# Mutating a minibinder against a Comamonadaceae regulator

The target was a putative transcriptional regulator from Comamonadaceae.

Target sequence: MKIGDLSARTGIATSAIRFYESRGLLPLADRGSNGYRIYGEADVKRLQIILLAQSFGLSIDALSAVFADEGHFSKDEMLAGLDTRLSEIGQLIRTLTVQRGELRRVRDTLAGQWDAGVCVDPQTLRGSGTARLGKKSLRATQSGLPHQDGRLPPSRR

Starting binder: MSAAEQLRAIVDRVEAMARQSGGFSEPDRELVEEVKRAIDLIDRQGSSPEDARRLEALIERFFSRFEPYAIQLGVSITELFAIYEELVQ

Here is the predicted structure of the unmutated complex.
């Protein structure tokens, strides 16, 4: 089939198919007359695997490694790509956990100041790591913390 | 929303994420501006084959450079090129 037929079968733009070919994720197809590349059912299945792996957040380089051996699927390289993705997701969870803790602190500080009828100083709302941490009274990592065993309210929530 | 607006919005979101993580260089800024100018040119004047090929190459360079940020935003190369093909029709 031609690239237009492959695009229609897979729902993938022809530009994306050419991009995958240029990165070695598809084997170079044989060319017919006038430079048309000829694709088969194996290319449909390959593109479906590529789309699925990308939906999990595997990079193009990770996918290139999976098919580097003359286009043969490498289970070891797929697992390595998934392990990298799991590590990245773990780091995102830690980052978001920190952000949630800071937001909760700000919310509680505001609520306390408003309940007490105190005017809010924007400097008191910055996180412990703000420029105000250098002041004597703002040893927030020393005075407002020990933050928490595990940095933020832990998995107990 | 037009294809140009969609593509520009993705570029803006990816740029914003890249700047936030602190690894955004002067060549990175230049690449982003080239992509935006190429989108705007086609949006204003329609697509010539030369302009379409240039934008296609810029999208490839953009994705290759900023892939970690695009992945975090759930943006794939297939999505970028689908919008690109709508734009250059």
């Amino acid at each position: 089939m031609k690239i237009g037929d492959l695009s229609a079968r897979t729902g993938i733009a022809t530009s994306a198919i050419r991009f995958y070919e240029s990165r070695g994720l598809l084997p170079l197809a044989d060319r017919g007359s006038n430079g048309y590349r000829i694709y088969g059912e194996a290319d449909v299945k390959r593109l479906q695997i590529i789309l699925l792996a990308q939906s999990f957040g595997l990079s193009i380089d990770a996918l290139s490694a999976v098919f580097a051996d003359e286009g043969h699927f490498s289970k070891d390289e797929m697992l390595a790509g998934l392990d990298t993705r799991l590590s990245e997701i773990g780091q995102l969870i830690r980052t978001l956990t920190v952000q949630r803790g800071e937001l909760r602190r700000v919310r509680d500080t505001l609520a306390g100041q408003w309940d007490a009828g105190v005017c809010v100083d924007p400097q008191t709302l910055r996180g412990s790591g703000t420029a105000r941490l250098g002041k004597k009274s703002l040893r927030a990592t020393q005075s407002g913390l020990p933050h928490q065993d595990g940095r933020l309210p832990p998995s107990r929530r | 929303m037009s294809a140009a607006e969609q593509l520009r919005a993705i570029v803006d979101r990816v740029e914003a994420m890249a700047r936030q993580s602190g690894g955004f260089s002067e060549p990175d800024r230049e690449l982003v501006e080239e992509v935006k100018r190429a989108i705007d040119l086609i949006d204003r004047q329609g697509s010539s084959p030369e302009d379409a090929r240039r934008l296609e190459a810029l999208i490839e360079r953009f994705f290759s450079r900023f892939e970690p940020y695009a992945i975090q935003l759930g943006v794939s190369i297939t999505e970028l090129f689908a919008i690109y093909e709508e734009l250059v029709q």

All structures and binding effects described here were computed, and none were measured.

## T78N+I83L

On binder helix 4, T78 rested against the target's L51, while I83 made no lasting contact. The calculation favored this variant, which became the parent sequence. N78 nestled against target I12 and A16 and hydrogen-bonded to the backbone of A13. Since L83 also stayed off the target, the amide's new bond was the likelier explanation.

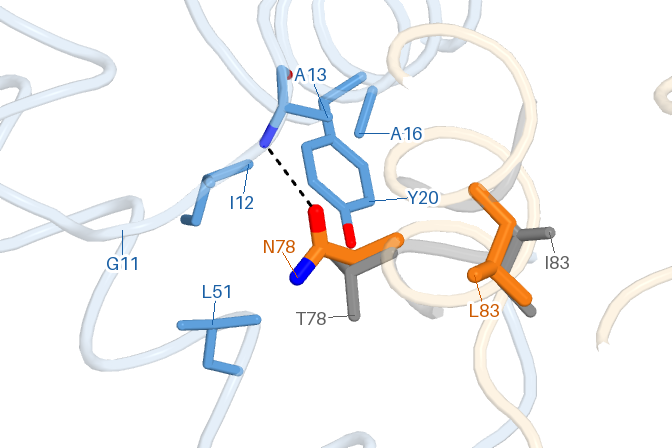
T78N+I83L near target I12, A13, A16 and L51, with old side chains gray, new ones orange and target residues blue. Dashes in these pictures mark polar contacts in a single prediction; the text follows the consensus of the predictions, so the two can differ.

## I71Y+Q72R

On binder helix 3, I71 lay against target loop residues G57 and S59, and Q72 grazed L92. The pair was predicted to impair binding. Y71 hydrogen-bonded to target Q54 and the L58 backbone, while R72 found no steady partner. The new bonds may not have repaid the lost loop packing.

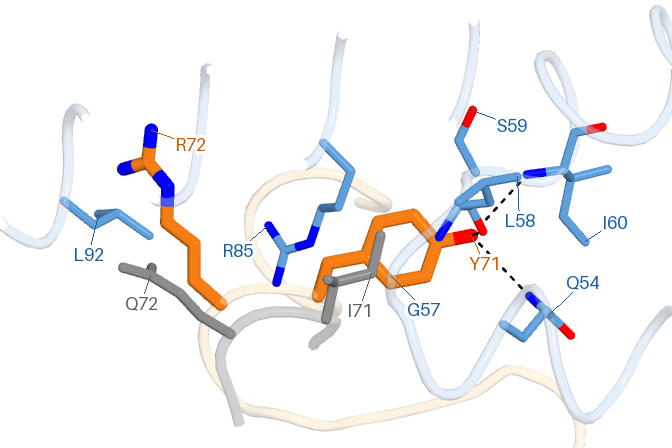
I71Y+Q72R beside target Q54, G57, L58, S59 and L92.

## S64D+I77T

The binder's S64 hydrogen-bonded to target R23, and I77, on helix 4, leaned on F19 and Y20. Predicted binding hardly moved, so the parent sequence stayed. D64 formed a salt bridge with R23, and T77 kept both aromatic contacts while hydrogen-bonding to Q54. Burying polar groups costs hydration, which may have offset the gains.

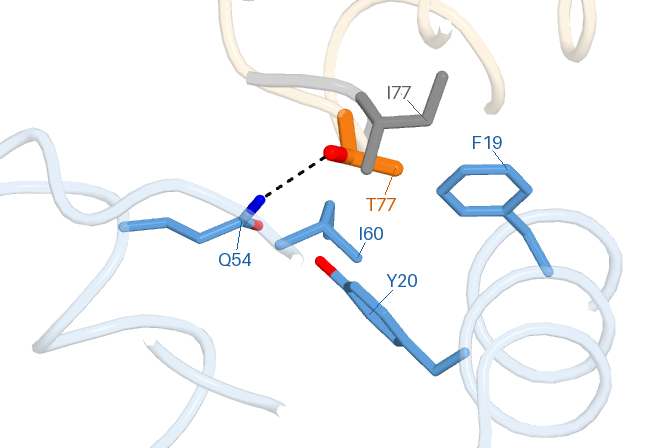
I77T with target F19, Y20 and Q54.

## E56L+A82G

Binder E56, on helix 3, formed a salt bridge with target R18, whereas A82 only brushed A13. The calculation disfavored these mutations. L56 merely skimmed target S15, and G82 remained marginal. Losing the charge pair probably hurt, though glycine may also have loosened helix 4.

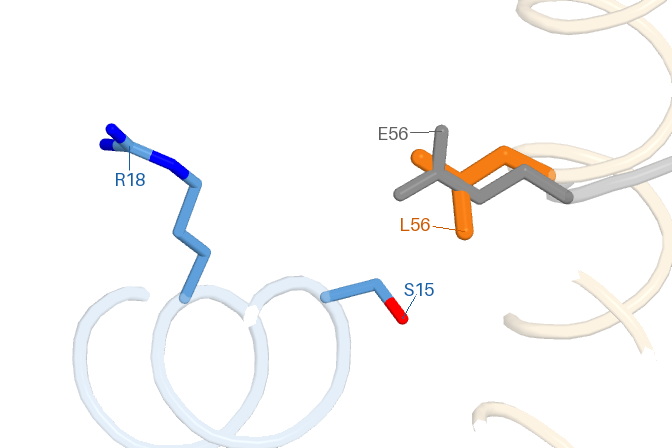
E56L near target S15 and R18.

## E60Q+F63L+Y84F

Binder E60 sat against target F19, F63 lightly touched Q54 and I60, and Y84 grazed S15. The calculation was indifferent to this variant, and it was not kept. Q60 and L63 both met F19, and F84 settled against S15. Apparently neither the charge at 60 nor the hydroxyl at 84 was essential.

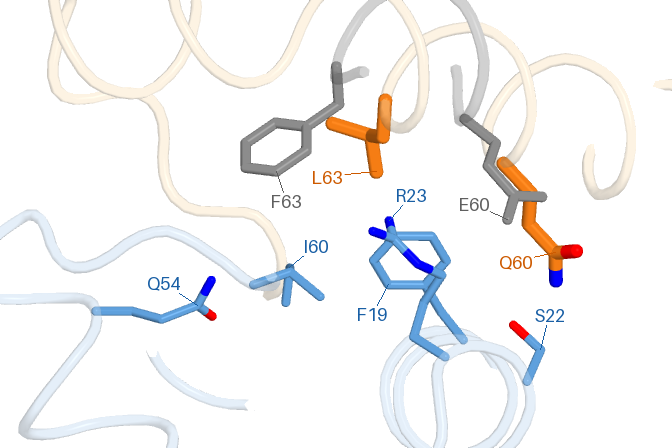
E60Q+F63L around target F19, Q54 and I60.

## I71M+N78M

Binder I71 covered target G57 and S59, while N78 touched I12 and A16 and bonded to the A13 backbone. Two methionines were predicted to impair binding severely. The binder shifted, leaving M71 against G57 alone and M78 against I12, Y20 and L51. Methionine cannot replace the amide's hydrogen bond, a plausible cause, although either mutation could have contributed.

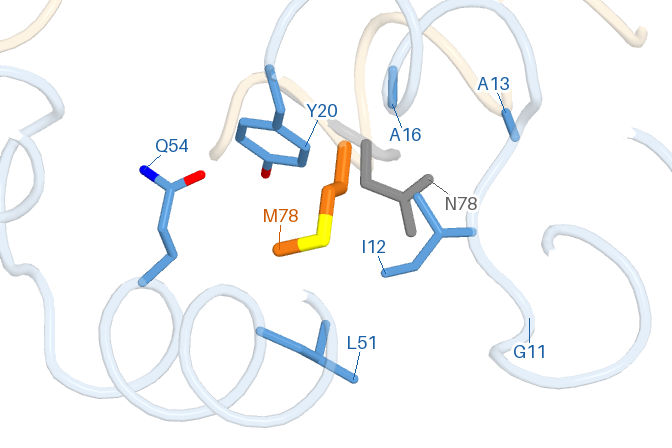
N78M among target I12, A13, Y20 and L51.

## I71Q+F81L+E85L

Alongside I71 and its loop contacts, this variant changed two binder residues on helix 4: F81, lying across target S15, A16 and F19, and E85, hydrogen-bonded to S15 and the T14 and S15 backbone. It was strongly disfavored by the calculation. No reliable pose emerged, so new contacts could not be read. Leucine at 85 could not have accepted those hydrogen bonds, making it one suspect.

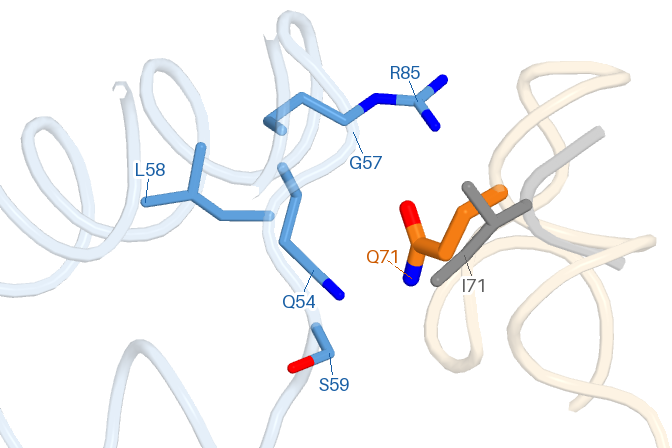
I71Q near target G57 and S59.

## E67R+I77V+N78K

E67, on binder helix 3, touched target S59 and hydrogen-bonded to the I60 backbone. Binder I77 met F19 and Y20, and N78 bonded to A13. Together, the mutations were predicted to impair binding sharply, and the binder could not be placed reliably. Arginine cannot accept a backbone hydrogen bond as glutamate can, but the loss of N78 may have mattered too.

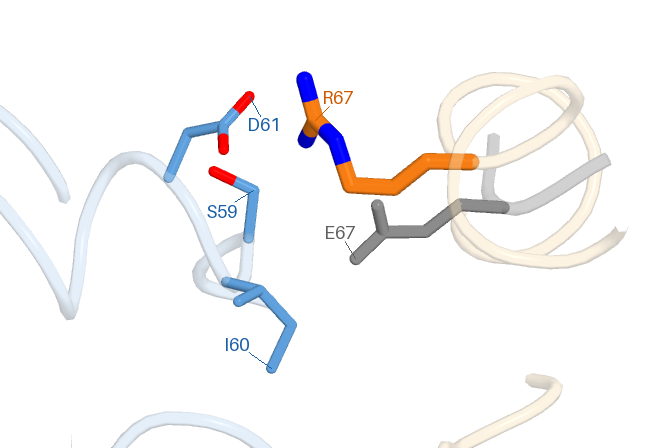
E67R beside target S59, I60 and D61.

## I71R+N78Q+Y84E

Here the binder gave up I71 at target G57 and S59, N78 at I12, A13 and A16, and Y84 at the edge of S15. Predicted binding was about level, and the parent sequence was retained. Q78 hydrogen-bonded to the target backbone at G11 and A13. R71 bonded to the G57 backbone and paired with target E88, but approached the positively charged R85. E84 still only grazed S15, and binder E85 lost its bonds to that serine. Gains and losses plausibly canceled.

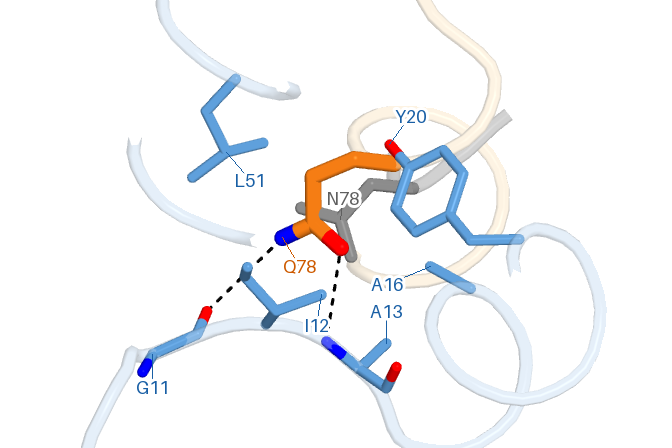
N78Q with target G11, I12, A13, A16 and L51.

## F63L+E67K+A82S

Binder F63 and A82 made only glancing contacts, whereas E67 was bonded to the backbone of target I60. The calculation heavily disfavored the combination and gave no dependable pose. F63L had been tolerated in an earlier variant, so suspicion fell mainly on reversing the charge at 67, though A82S was not tested separately.

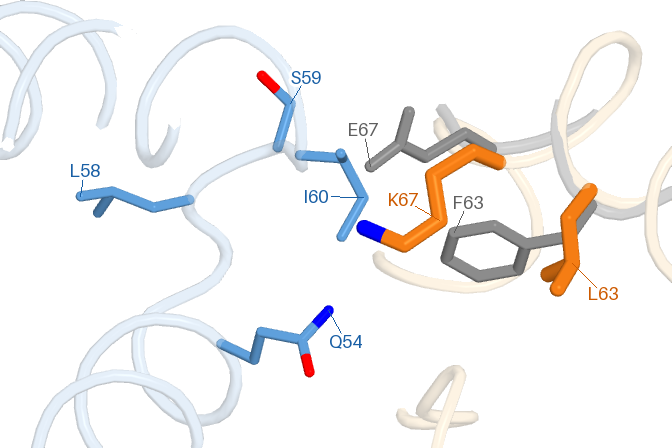
E67K+F63L laid onto the parent sequence's pose, near target Q54, S59 and I60.

## A70F+S76T+I77A

Binder A70, on helix 3, had no steady partner, loop residue S76 brushed target Q54, and I77 contacted F19 and Y20. These mutations were predicted to improve binding, and all three entered the parent sequence. T76 pressed against Q54, while A77 kept both aromatic contacts and hydrogen-bonded to Q54 through its backbone. Binder N78 also reached L51, and F70 stayed off the target. The smaller residue at 77 may have allowed a closer fit, but no variant isolated it.

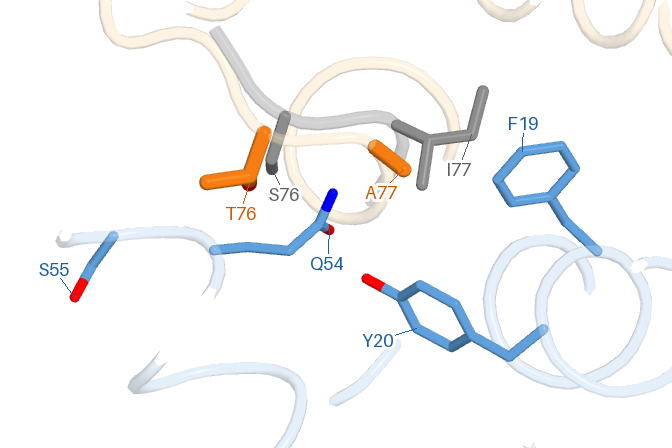
I77A+S76T next to target F19, Y20 and Q54.

## I59G+E60F

On binder helix 3, I59 had no lasting target contact and E60 lay against F19. The calculation showed no clear preference, leaving the parent sequence in place. F60 spread across target R18, F19 and S22, and G59 remained uninvolved. The broader packing may have been offset by the loss of binder A77's bond to Q54 and Y84's contact with S15.

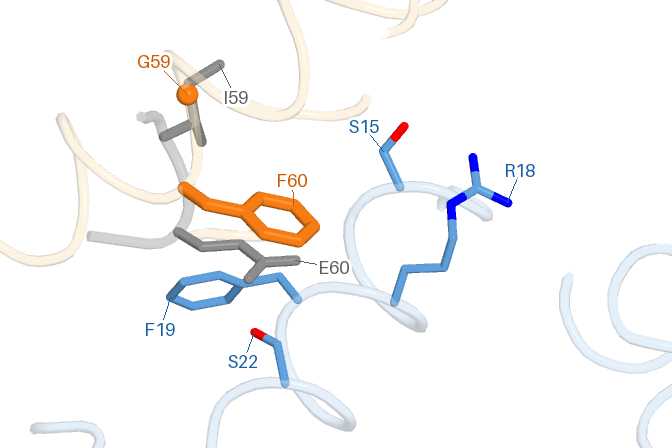
E60F+I59G near target R18, F19 and S22.

## S64A+E67D+F81L

Binder S64 hydrogen-bonded to target R23, E67 bonded to the I60 backbone, and F81 covered S15, A16 and F19. Predicted binding was greatly impaired by this trio. L81 preserved the phenylalanine's contacts, but A64 and D67 only grazed their former partners, and A77's bond to Q54 disappeared. Aspartate kept the charge yet seemed too short to reach, and alanine had no hydroxyl to offer R23.

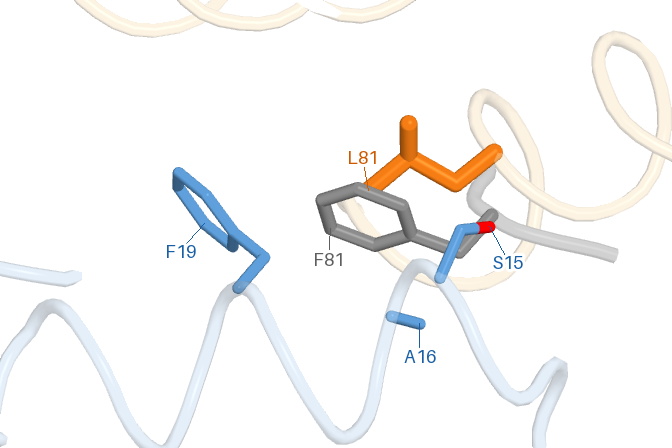
F81L against target S15, A16 and F19.

## E56F+E60P+Y84R

Binder E56 paired with target R18, E60 touched F19, and Y84 rested on S15. The calculation came out strongly against this variant, with no trustworthy placement of the binder. Proline could have disrupted helix 3, and phenylalanine could not form the salt bridge, but the individual effects were unresolved.

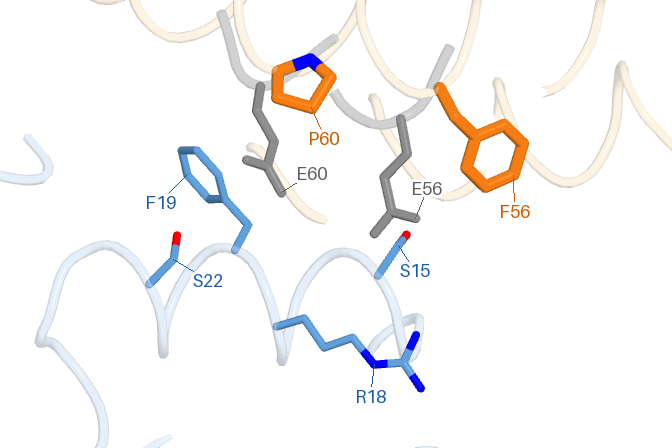
E60P+E56F around target S15, R18 and F19.

## E60F+F63R

In the parent sequence, binder E60 and F63 both lay against target F19. Replacing them was predicted to impair binding, so the variant was dropped. F60 touched F19 and S22, R63 touched F19, and A77 again lost its bond to Q54. Because E60F had appeared in a neutral variant, the likelier cost was placing a charged arginine in a hydrophobic patch.

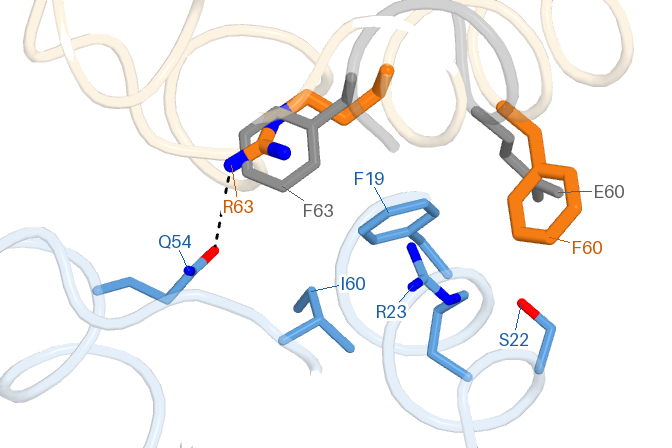
E60F+F63R near target F19, S22 and R23.

## The final design and what the target wants

The best design combined A70F+S76T+I77A+T78N+I83L and was strongly favored over the start by the calculation, with a confidently modelled interface.

Final binder: MSAAEQLRAIVDRVEAMARQSGGFSEPDRELVEEVKRAIDLIDRQGSSPEDARRLEALIERFFSRFEPYFIQLGVTANELFALYEELVQ

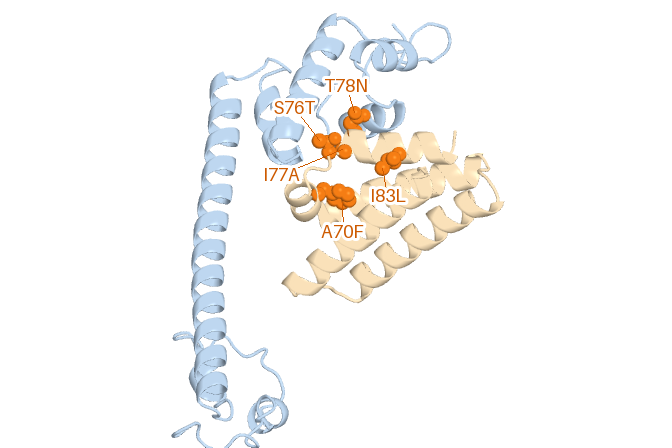
The final complex, with the target pale blue, the binder pale orange and side chains that differ from the start as orange spheres.

The predictions favored a hydrophobic center around target F19 and Y20, supplied by binder F63, A77 and F81, with T76 against Q54 and I71 against the G57 and S59 loop. Around that center, they favored polar groups that reached the target's backbone: an amide at binder 78 for A13, glutamate at 67 for I60, and glutamate at 85 for T14 and S15. Target R18 appeared to want an acid at binder 56, and R23 a hydrogen-bond acceptor at 64. Binder positions 60 and 84 were more permissive.

The calculations argued against shortening E67 or reversing its charge, putting methionine or lysine at 78, removing the acids at 56 and 85, and introducing arginine at 63 or proline into helix 3. Every variant carried several mutations, so these preferences remain inferences from combinations.